# Recognition of a bacterial DUF985 protein by a minibinder

The target is a bacterial DUF985 domain-containing protein, or possibly a single domain of it.

Target sequence: MSKFESSTVSRPVPEAAQRIIRELDLVPHPEEGGFFTESYRSAETLLREHLPSRYAGPRCMATAIYYLLTPDTFSALHRLESDEIFHLYAGGPVRMLQLDPGSGKAREVVLGMDLEKGERPQVVVPRGVWQGSCLDRSAEYALLGCTVAPGFEYADYEHGSRSELAERWPGHAELIHRLTT

The binder is a 93-residue miniprotein with this starting sequence: GGEVEATSEVLIEPNANLPYVNARIPLTEEVAQHRRARAELFDAAGRKVADARAQIVFQDRDDPDYLLLGVMFDEPVPLAAETYTLLFRFSPQ

Computed backbone of the complex, before any changes:
């Protein structure tokens, strides 16, 4: 038996976002934030011996989700054992922070449709790179598609520590603080 | 049988009209083979007060013996402040 604190509704969700949640059967994401549903999980499975050694067990070929951000939610900084491809389907822009422990570099990218401003509707987060996202202040919502290959398993997900990430990337501490709990 | 069940307690704060909640359940081999569930919410008197859909998202970072779920009520529910019970019924993927 377990006990979990409930979320409270602090701000209205825009009508377009409420419709998306209803029509796509989205649920809240308890750790990362926002709303999601898994829309695809490949029926083909790769055994552990056919995967890179970082995987603890078998993985399907790919998984995909719908992922919705609202003004009161953000995608908390985390990293995955697989690459993740983001597609913007509607709304935005979305601000994304990527922190690469291998190179030590940080990037801010914008998921959006204004190519002249350097926004991109498709963004890749390489495996092992810390990622976090929030709506731009101008945005009422954003609907994203997120594909992970090899497919997502909860064992592949690592939450970012605010203090550890801010210590390692002090030039981004304010945004790290905003994208952590 | 063929249906896997689990339960969770959810504490609701005062004056909430919640469209959704987060929940957690013990990690077992049986439950870990599933992703999606229907859920029923019961008040302290054992009365059913809501229906919901739910998905397992991942392992609880603070207690790896538990899985976390997102739970969306079919209709927004005006809930009094108390502890409720969620009953989850999982179906094959």
């Amino acid at each position: 038996m377990s006990k979990f604190e409930s979320s409270t509704v602090s701000r209205p969700v825009p009508e377009a976002a409420q419709r998306i949640i209803r029509e796509l059967d989205l649920v809240p994401h308890p750790e990362e934030g926002g709303f999601f549903t898994e829309s695809y999980r490949s029926a083909e499975t790769l055994l552990r011996e056919h995967l890179p050694s970082r995987y603890a067990g078998p993985r399907c070929m790919a998984t995909a989700i719908y992922y919705l951000l609202t003004p009161d939610t953000f995608s908390a900084l985390h990293r995955l054992e697989s690459d993740e491809i983001f597609h913007l389907y509607a709304g935005g822009p979305v601000r994304m922070l990527q922190l690469d422990p291998g190179s030590g570099k940080a990037r801010e990218v914008v998921l959006g449709m204004d190519l002249e401003k350097g926004e991109r509707p498709q963004v890749v987060v390489p495996r092992g790179v810390w990622q976090g996202s929030c709506l731009d202040r101008s945005a009422e919502y954003a609907l994203l598609g997120c594909t992970v290959a090899p497919g997502f398993e909860y064992a592949d997900y690592e939450h970012g520590s605010r203090s550890e990430l801010a210590e390692r990337w002090p030039g981004h501490a304010e945004l790290i603080h905003r994208l952590t709990t | 049988g063929g249906e896997v069940e689990a339960t969770s307690e959810v504490l609701i704060e005062p004056n909430a009209n919640l469209p959704y909640v987060n929940a957690r359940i013990p990690l077992t081999e049986e439950v870990a083979q599933h992703r999606r569930a229907r859920a029923e919410l019961f008040d302290a008197a054992g009365r059913k007060v809501a229906d919901a859909r739910a998905q397992i998202v991942f392992q609880d970072r603070d207690d790896p013996d538990y899985l976390l779920l997102g739970v969306m009520f079919d209709e927004p529910v005006p809930l009094a402040a108390e502890t409720y019970t969620l009953l989850f019924r999982f179906s094959p993927q």

The site centres on target residues V27 to E31 and F35 to E38, which offer nonpolar surface, acidic groups and backbone hydrogen bonding. Flanking them are the target's N-terminal segment and an aromatic patch formed by Y154, Y157 and H159.

All structures and outcomes here are computed predictions, untested by experiment. Each step makes one or more replacements in the best binder so far, called the template.

## Around target E31

The first step is L68Y, in strand 6 of the binder, where the leucine rests against target P30 and E31. According to the structural model, the replacement leaves binding essentially unaffected. The tyrosine retains only P30, while binder F58 gains P30 and loses target Y154 and Y157. The ring seems to rearrange contacts without net benefit, and the template keeps leucine.

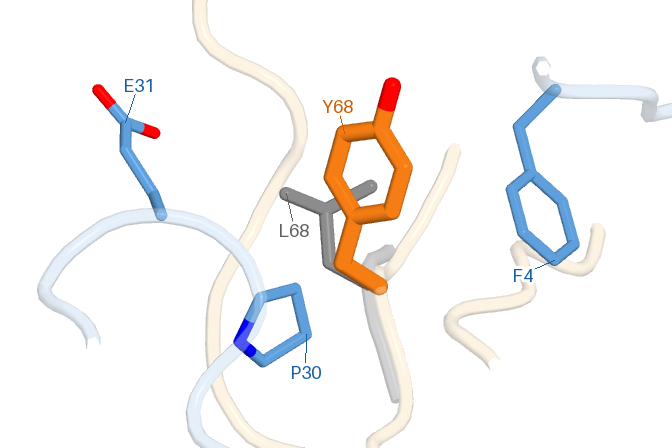
Binder replacement L68Y, with the old side chain in gray, the new one in orange, and target F4, P30 and E31 in blue. Only one of the repeated predictions is pictured each time, with dashes for its possible hydrogen bonds; the description keeps to bonds found in a majority of the models.

D60T replaces a loop aspartate that lies near the like charge of target E31. Against the template, the variant is predicted to bind about equally well. Threonine makes no steady contact, and binder R53 loses its hydrogen bond to the backbone of target D25. Any relief of repulsion may be small or offset, and aspartate stays.

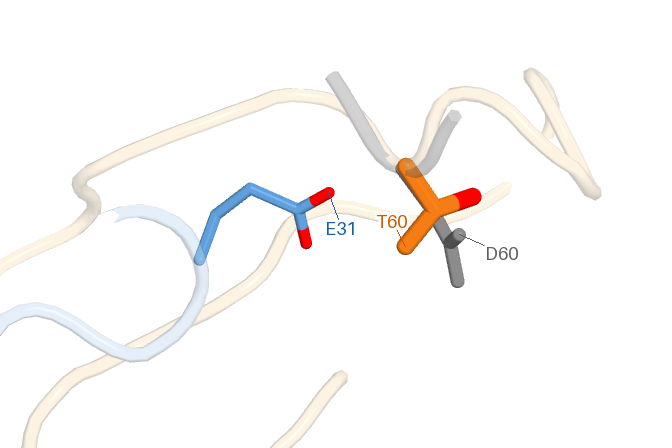
D60T beside target E31.

In the same loop, R61Y replaces an arginine that forms a salt bridge with target E31, lies against H159 and hydrogen-bonds to T181. Our model suggests that this scarcely affects recognition. The tyrosine keeps none of these interactions, so they may be worth little, as is common for polar contacts that compete with water. The template is unchanged.

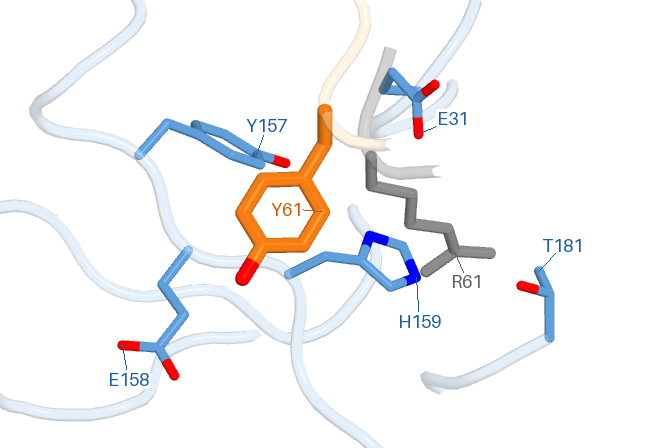
R61Y with target E31, Y157, H159 and T181.

## The target's N-terminus and the strand beside P30

S8K in binder strand 1 is paired with L27Y in a loop, and neither original residue has a steady target partner. One would expect the variant to bind about as tightly as the template. The lysine reaches target S2 and binder V21 meets target F4, while the tyrosine finds no lasting contact. These peripheral additions apparently count for little, and neither replacement is kept.

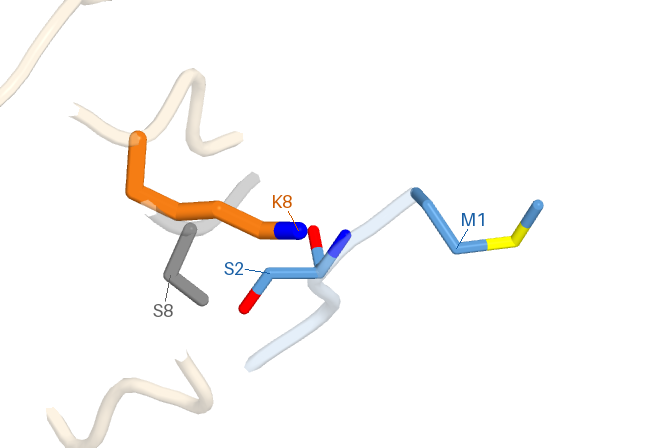
S8K near target M1 and S2.

The next step combines E9M and G70N. The glutamate, in strand 1, touches target M1, and the glycine, in strand 6, just grazes target V27, P28 and P30. According to the structural model, the pair greatly decreases binding. The binder can no longer be placed reliably on the target, so no new contacts can be described. An asparagine may crowd a space that only glycine fits, but the two replacements are not tested separately. Both are discarded.

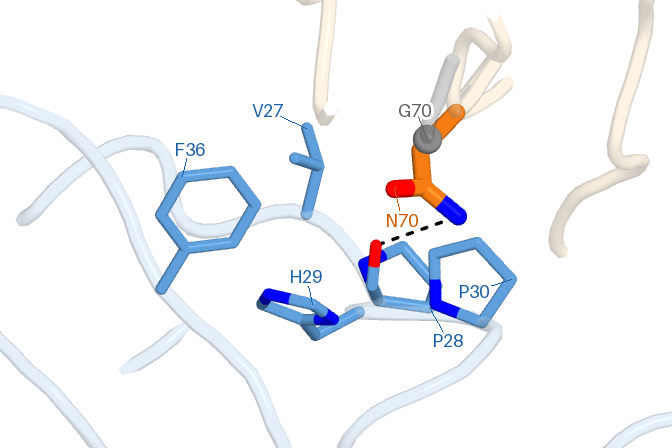
G70N with target V27, P28, H29, P30 and F36.

Y66N exchanges a strand 6 tyrosine that only brushes target S2. The result is predicted to be neither a better nor a poorer binder. Asparagine has no persistent contact, which suggests that the ring adds little to the interface. The template retains tyrosine.

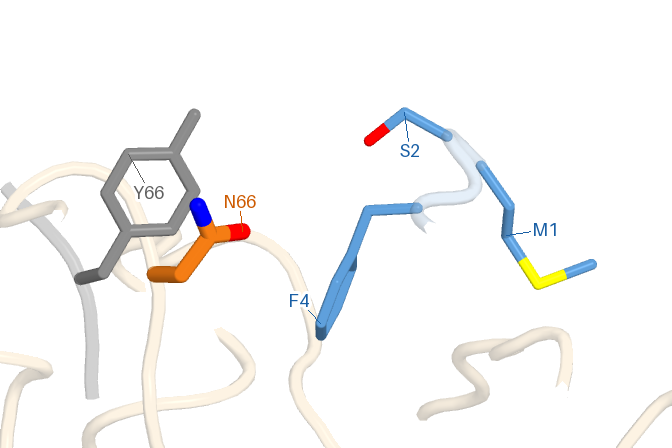
Y66N near target M1, S2 and F4.

## The aromatic patch around target Y154

R35P removes a binder loop arginine that forms a salt bridge with target E153 but also lies against the positively charged R41. Our model suggests that recognition is much the same. Proline makes no steady contact, and binder F58 loses touch with target Y154. Removing attraction and repulsion together may roughly balance out, and arginine stays.

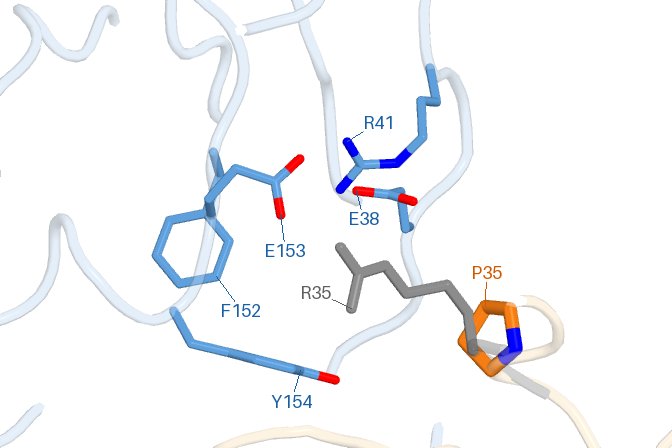
R35P with target E38, R41, E153 and Y154.

F58V shrinks a strand 5 residue whose ring contacts target H29, E31, Y154, Y157 and H159. One would expect this variant to bind more tightly than the template. Valine keeps only E31 and Y157, but target Y154 changes partners. It leaves binder Q59, settles against binder R35 and I56, and accepts or donates a hydrogen bond at the backbone of binder H34. The smaller, strand-favoring side chain probably lets the surrounding surface fit better around Y154. This variant becomes the template.

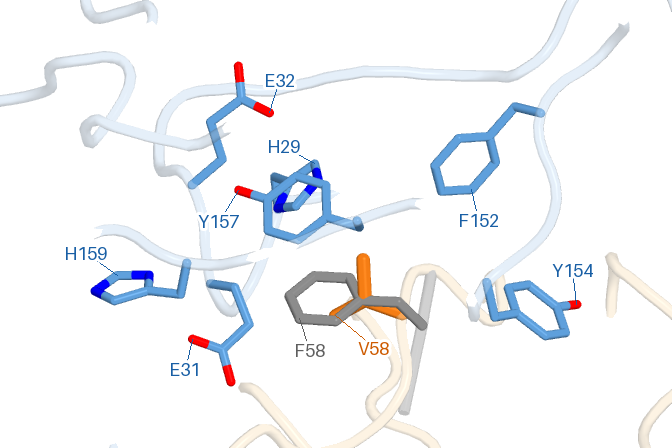
F58V among target H29, E31, Y154, Y157 and H159.

## Target E38 and the N-terminal segment

V10L and R36K are made together. The strand 1 valine has no steady target contact, whereas the strand 4 arginine hydrogen-bonds to target T37 and the backbone of E38. According to the structural model, the pair increases binding. Leucine reaches target S6, and lysine keeps the bond to E38 while giving up T37. Longer nonpolar reach or a more compact cationic group could be responsible, and this step cannot distinguish them. Both replacements enter the template.

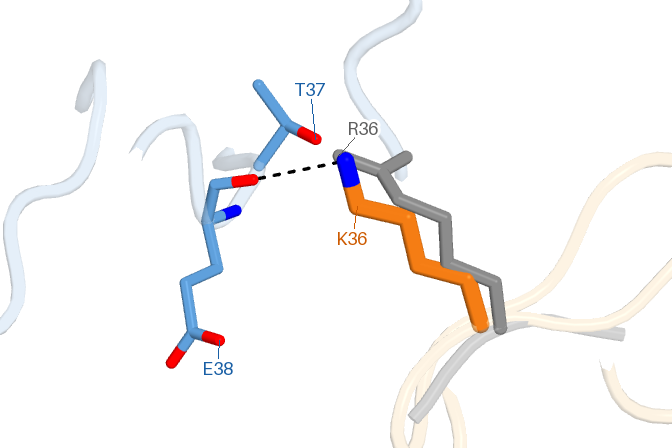
R36K beside target T37 and E38.

P19D alters a binder loop proline in glancing contact with target V9. Against the template, binding is predicted to be about unchanged. Aspartate sits more fully against V9, but a carboxylate presumably gains little from a nonpolar neighbor. Proline is retained.

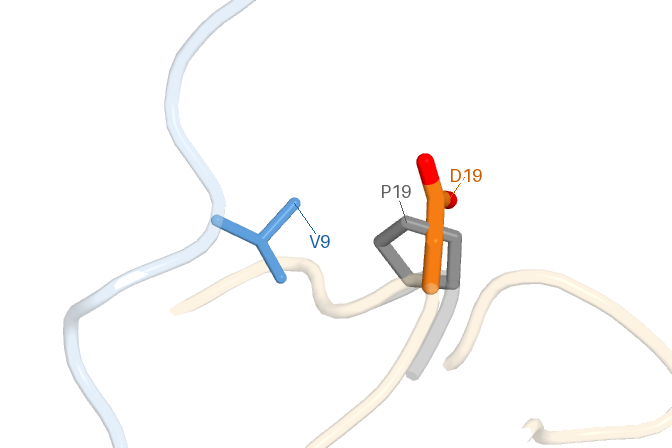
P19D beside target V9.

## Either side of target H29

V57A trims a strand 5 valine that nestles against target H29, P30 and F36. Our model suggests that the replacement enhances recognition. Alanine keeps the same partners, and neighboring binder V58 now reaches target H29 as well. A methyl group appears sufficient here, and removing the branches may let the strand lie closer. V57A is carried forward.

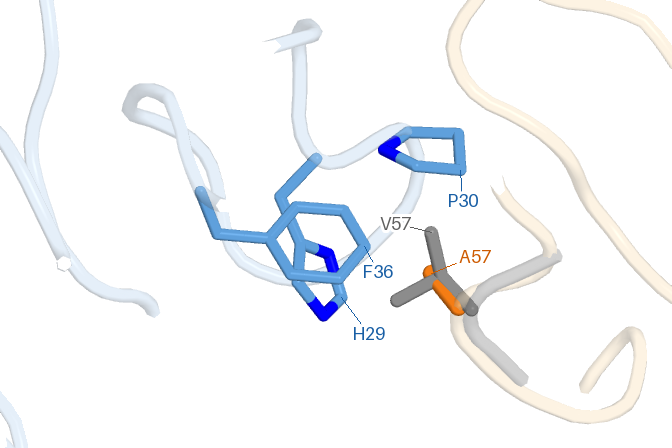
V57A with target H29, P30 and F36.

V58P revisits the adjacent position, where valine now touches target H29, E31 and Y157. One would expect the proline variant to bind more weakly than the template. Proline keeps H29 and Y157 but loses E31. Target Y154 loses its hydrogen bonds to binder H34 and R35, along with its packing against R35, although binder L27 now meets Y154 and binder Q55 meets target V27. Proline lacks an amide hydrogen and constrains the backbone, so it may distort the strand and undo the fit that valine allows. Valine stays.

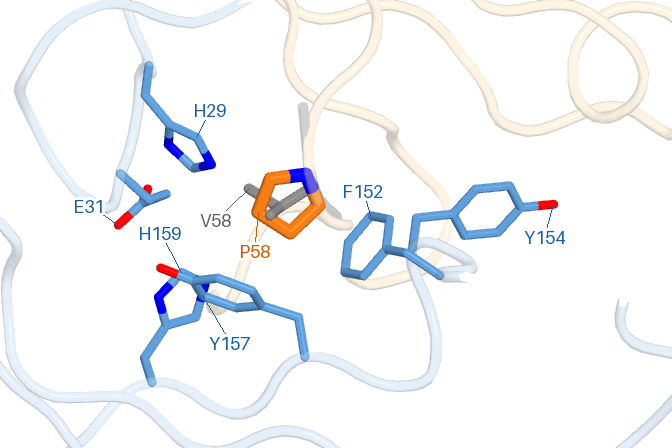
V58P among target H29, E31, Y154 and Y157.

## The N-terminal segment and the surface near target I21

A23V enlarges a strand 3 alanine with no steady target contact. According to the structural model, binding is largely unaffected. The valine and binder L10 both reach target S2, and binder L11 forms a backbone-to-backbone hydrogen bond with it, while binder L68 loses target E31. Ordering a chain end may cost about as much as the new contacts return. The replacement is not kept.

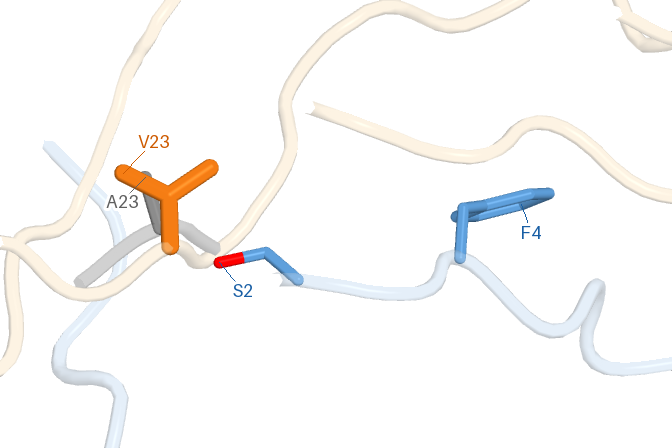
A23V near target S2 and F4.

M72A shortens a strand 6 methionine that spans target I21, V27, P28 and F35. The variant is predicted to be about as good a binder as the template. Alanine only skims target L26 and V27, but binder Y20 gains contact with target I21, which may partly compensate. Methionine remains.

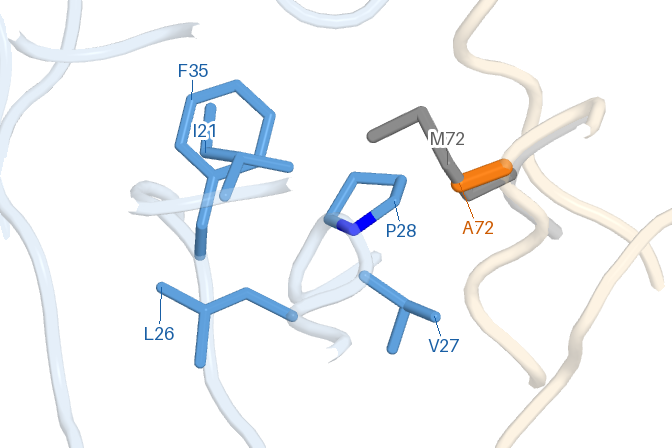
M72A with target I21, L26, V27, P28 and F35.

L11V changes a strand 1 leucine in light contact with target F4 and E5. Our model suggests no appreciable effect on recognition. Valine rests against E5, a charged residue that probably offers little nonpolar burial to either side chain. The template keeps leucine.

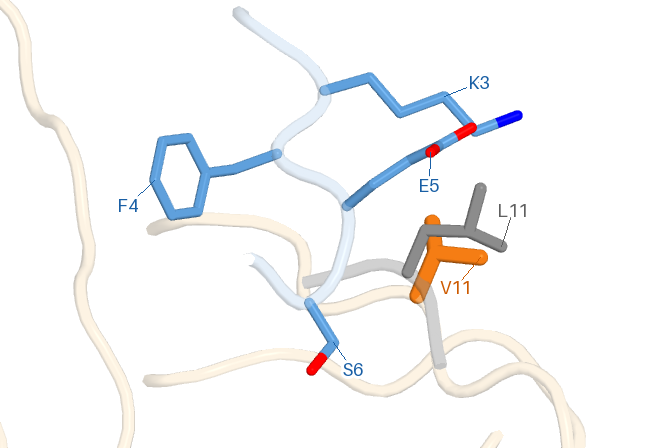
L11V near target K3, F4, E5 and S6.

## The interface as a whole

The best design of the series carries V10L, R36K, V57A and F58V. It is predicted to bind far better than the starting design, and its interface is modelled with confidence.

Its sequence is: GGEVEATSELLIEPNANLPYVNARIPLTEEVAQHRKARAELFDAAGRKVADARAQIAVQDRDDPDYLLLGVMFDEPVPLAAETYTLLFRFSPQ

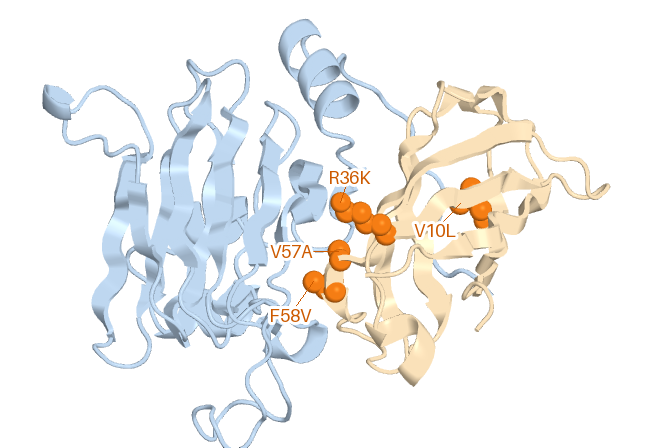
The final complex, with the target in pale blue, the binder in pale orange, and side chains that differ from the start as orange spheres.

The predictions favor a binder that lays strand 5 closely across the site, with compact nonpolar side chains: alanine at position 57 against target H29, P30 and F36, and valine at 58 against target H29, E31 and Y157. Binder H34, R35, I56 and L67 then surround target Y154. Leucine at binder position 10 and lysine at 36 are favored as a pair.

Binder R53 hydrogen-bonds to the target backbone at I21, D25 and L26, binder Q55 bonds to target T37 and the E38 backbone, and binder Y20 covers target P28 and F35. These contacts suggest a need for long polar side chains at 53 and 55 and a ring at 20, although no step tests them. Binder positions 35, 61, 68 and 72 also contact the target but tolerate the replacements tried, and added contacts with target S2 bring no clear predicted gain.

The predictions disfavor extra bulk at binder positions 57 and 58, proline at 58, and above all E9M combined with G70N, which makes glycine the cautious choice at 70.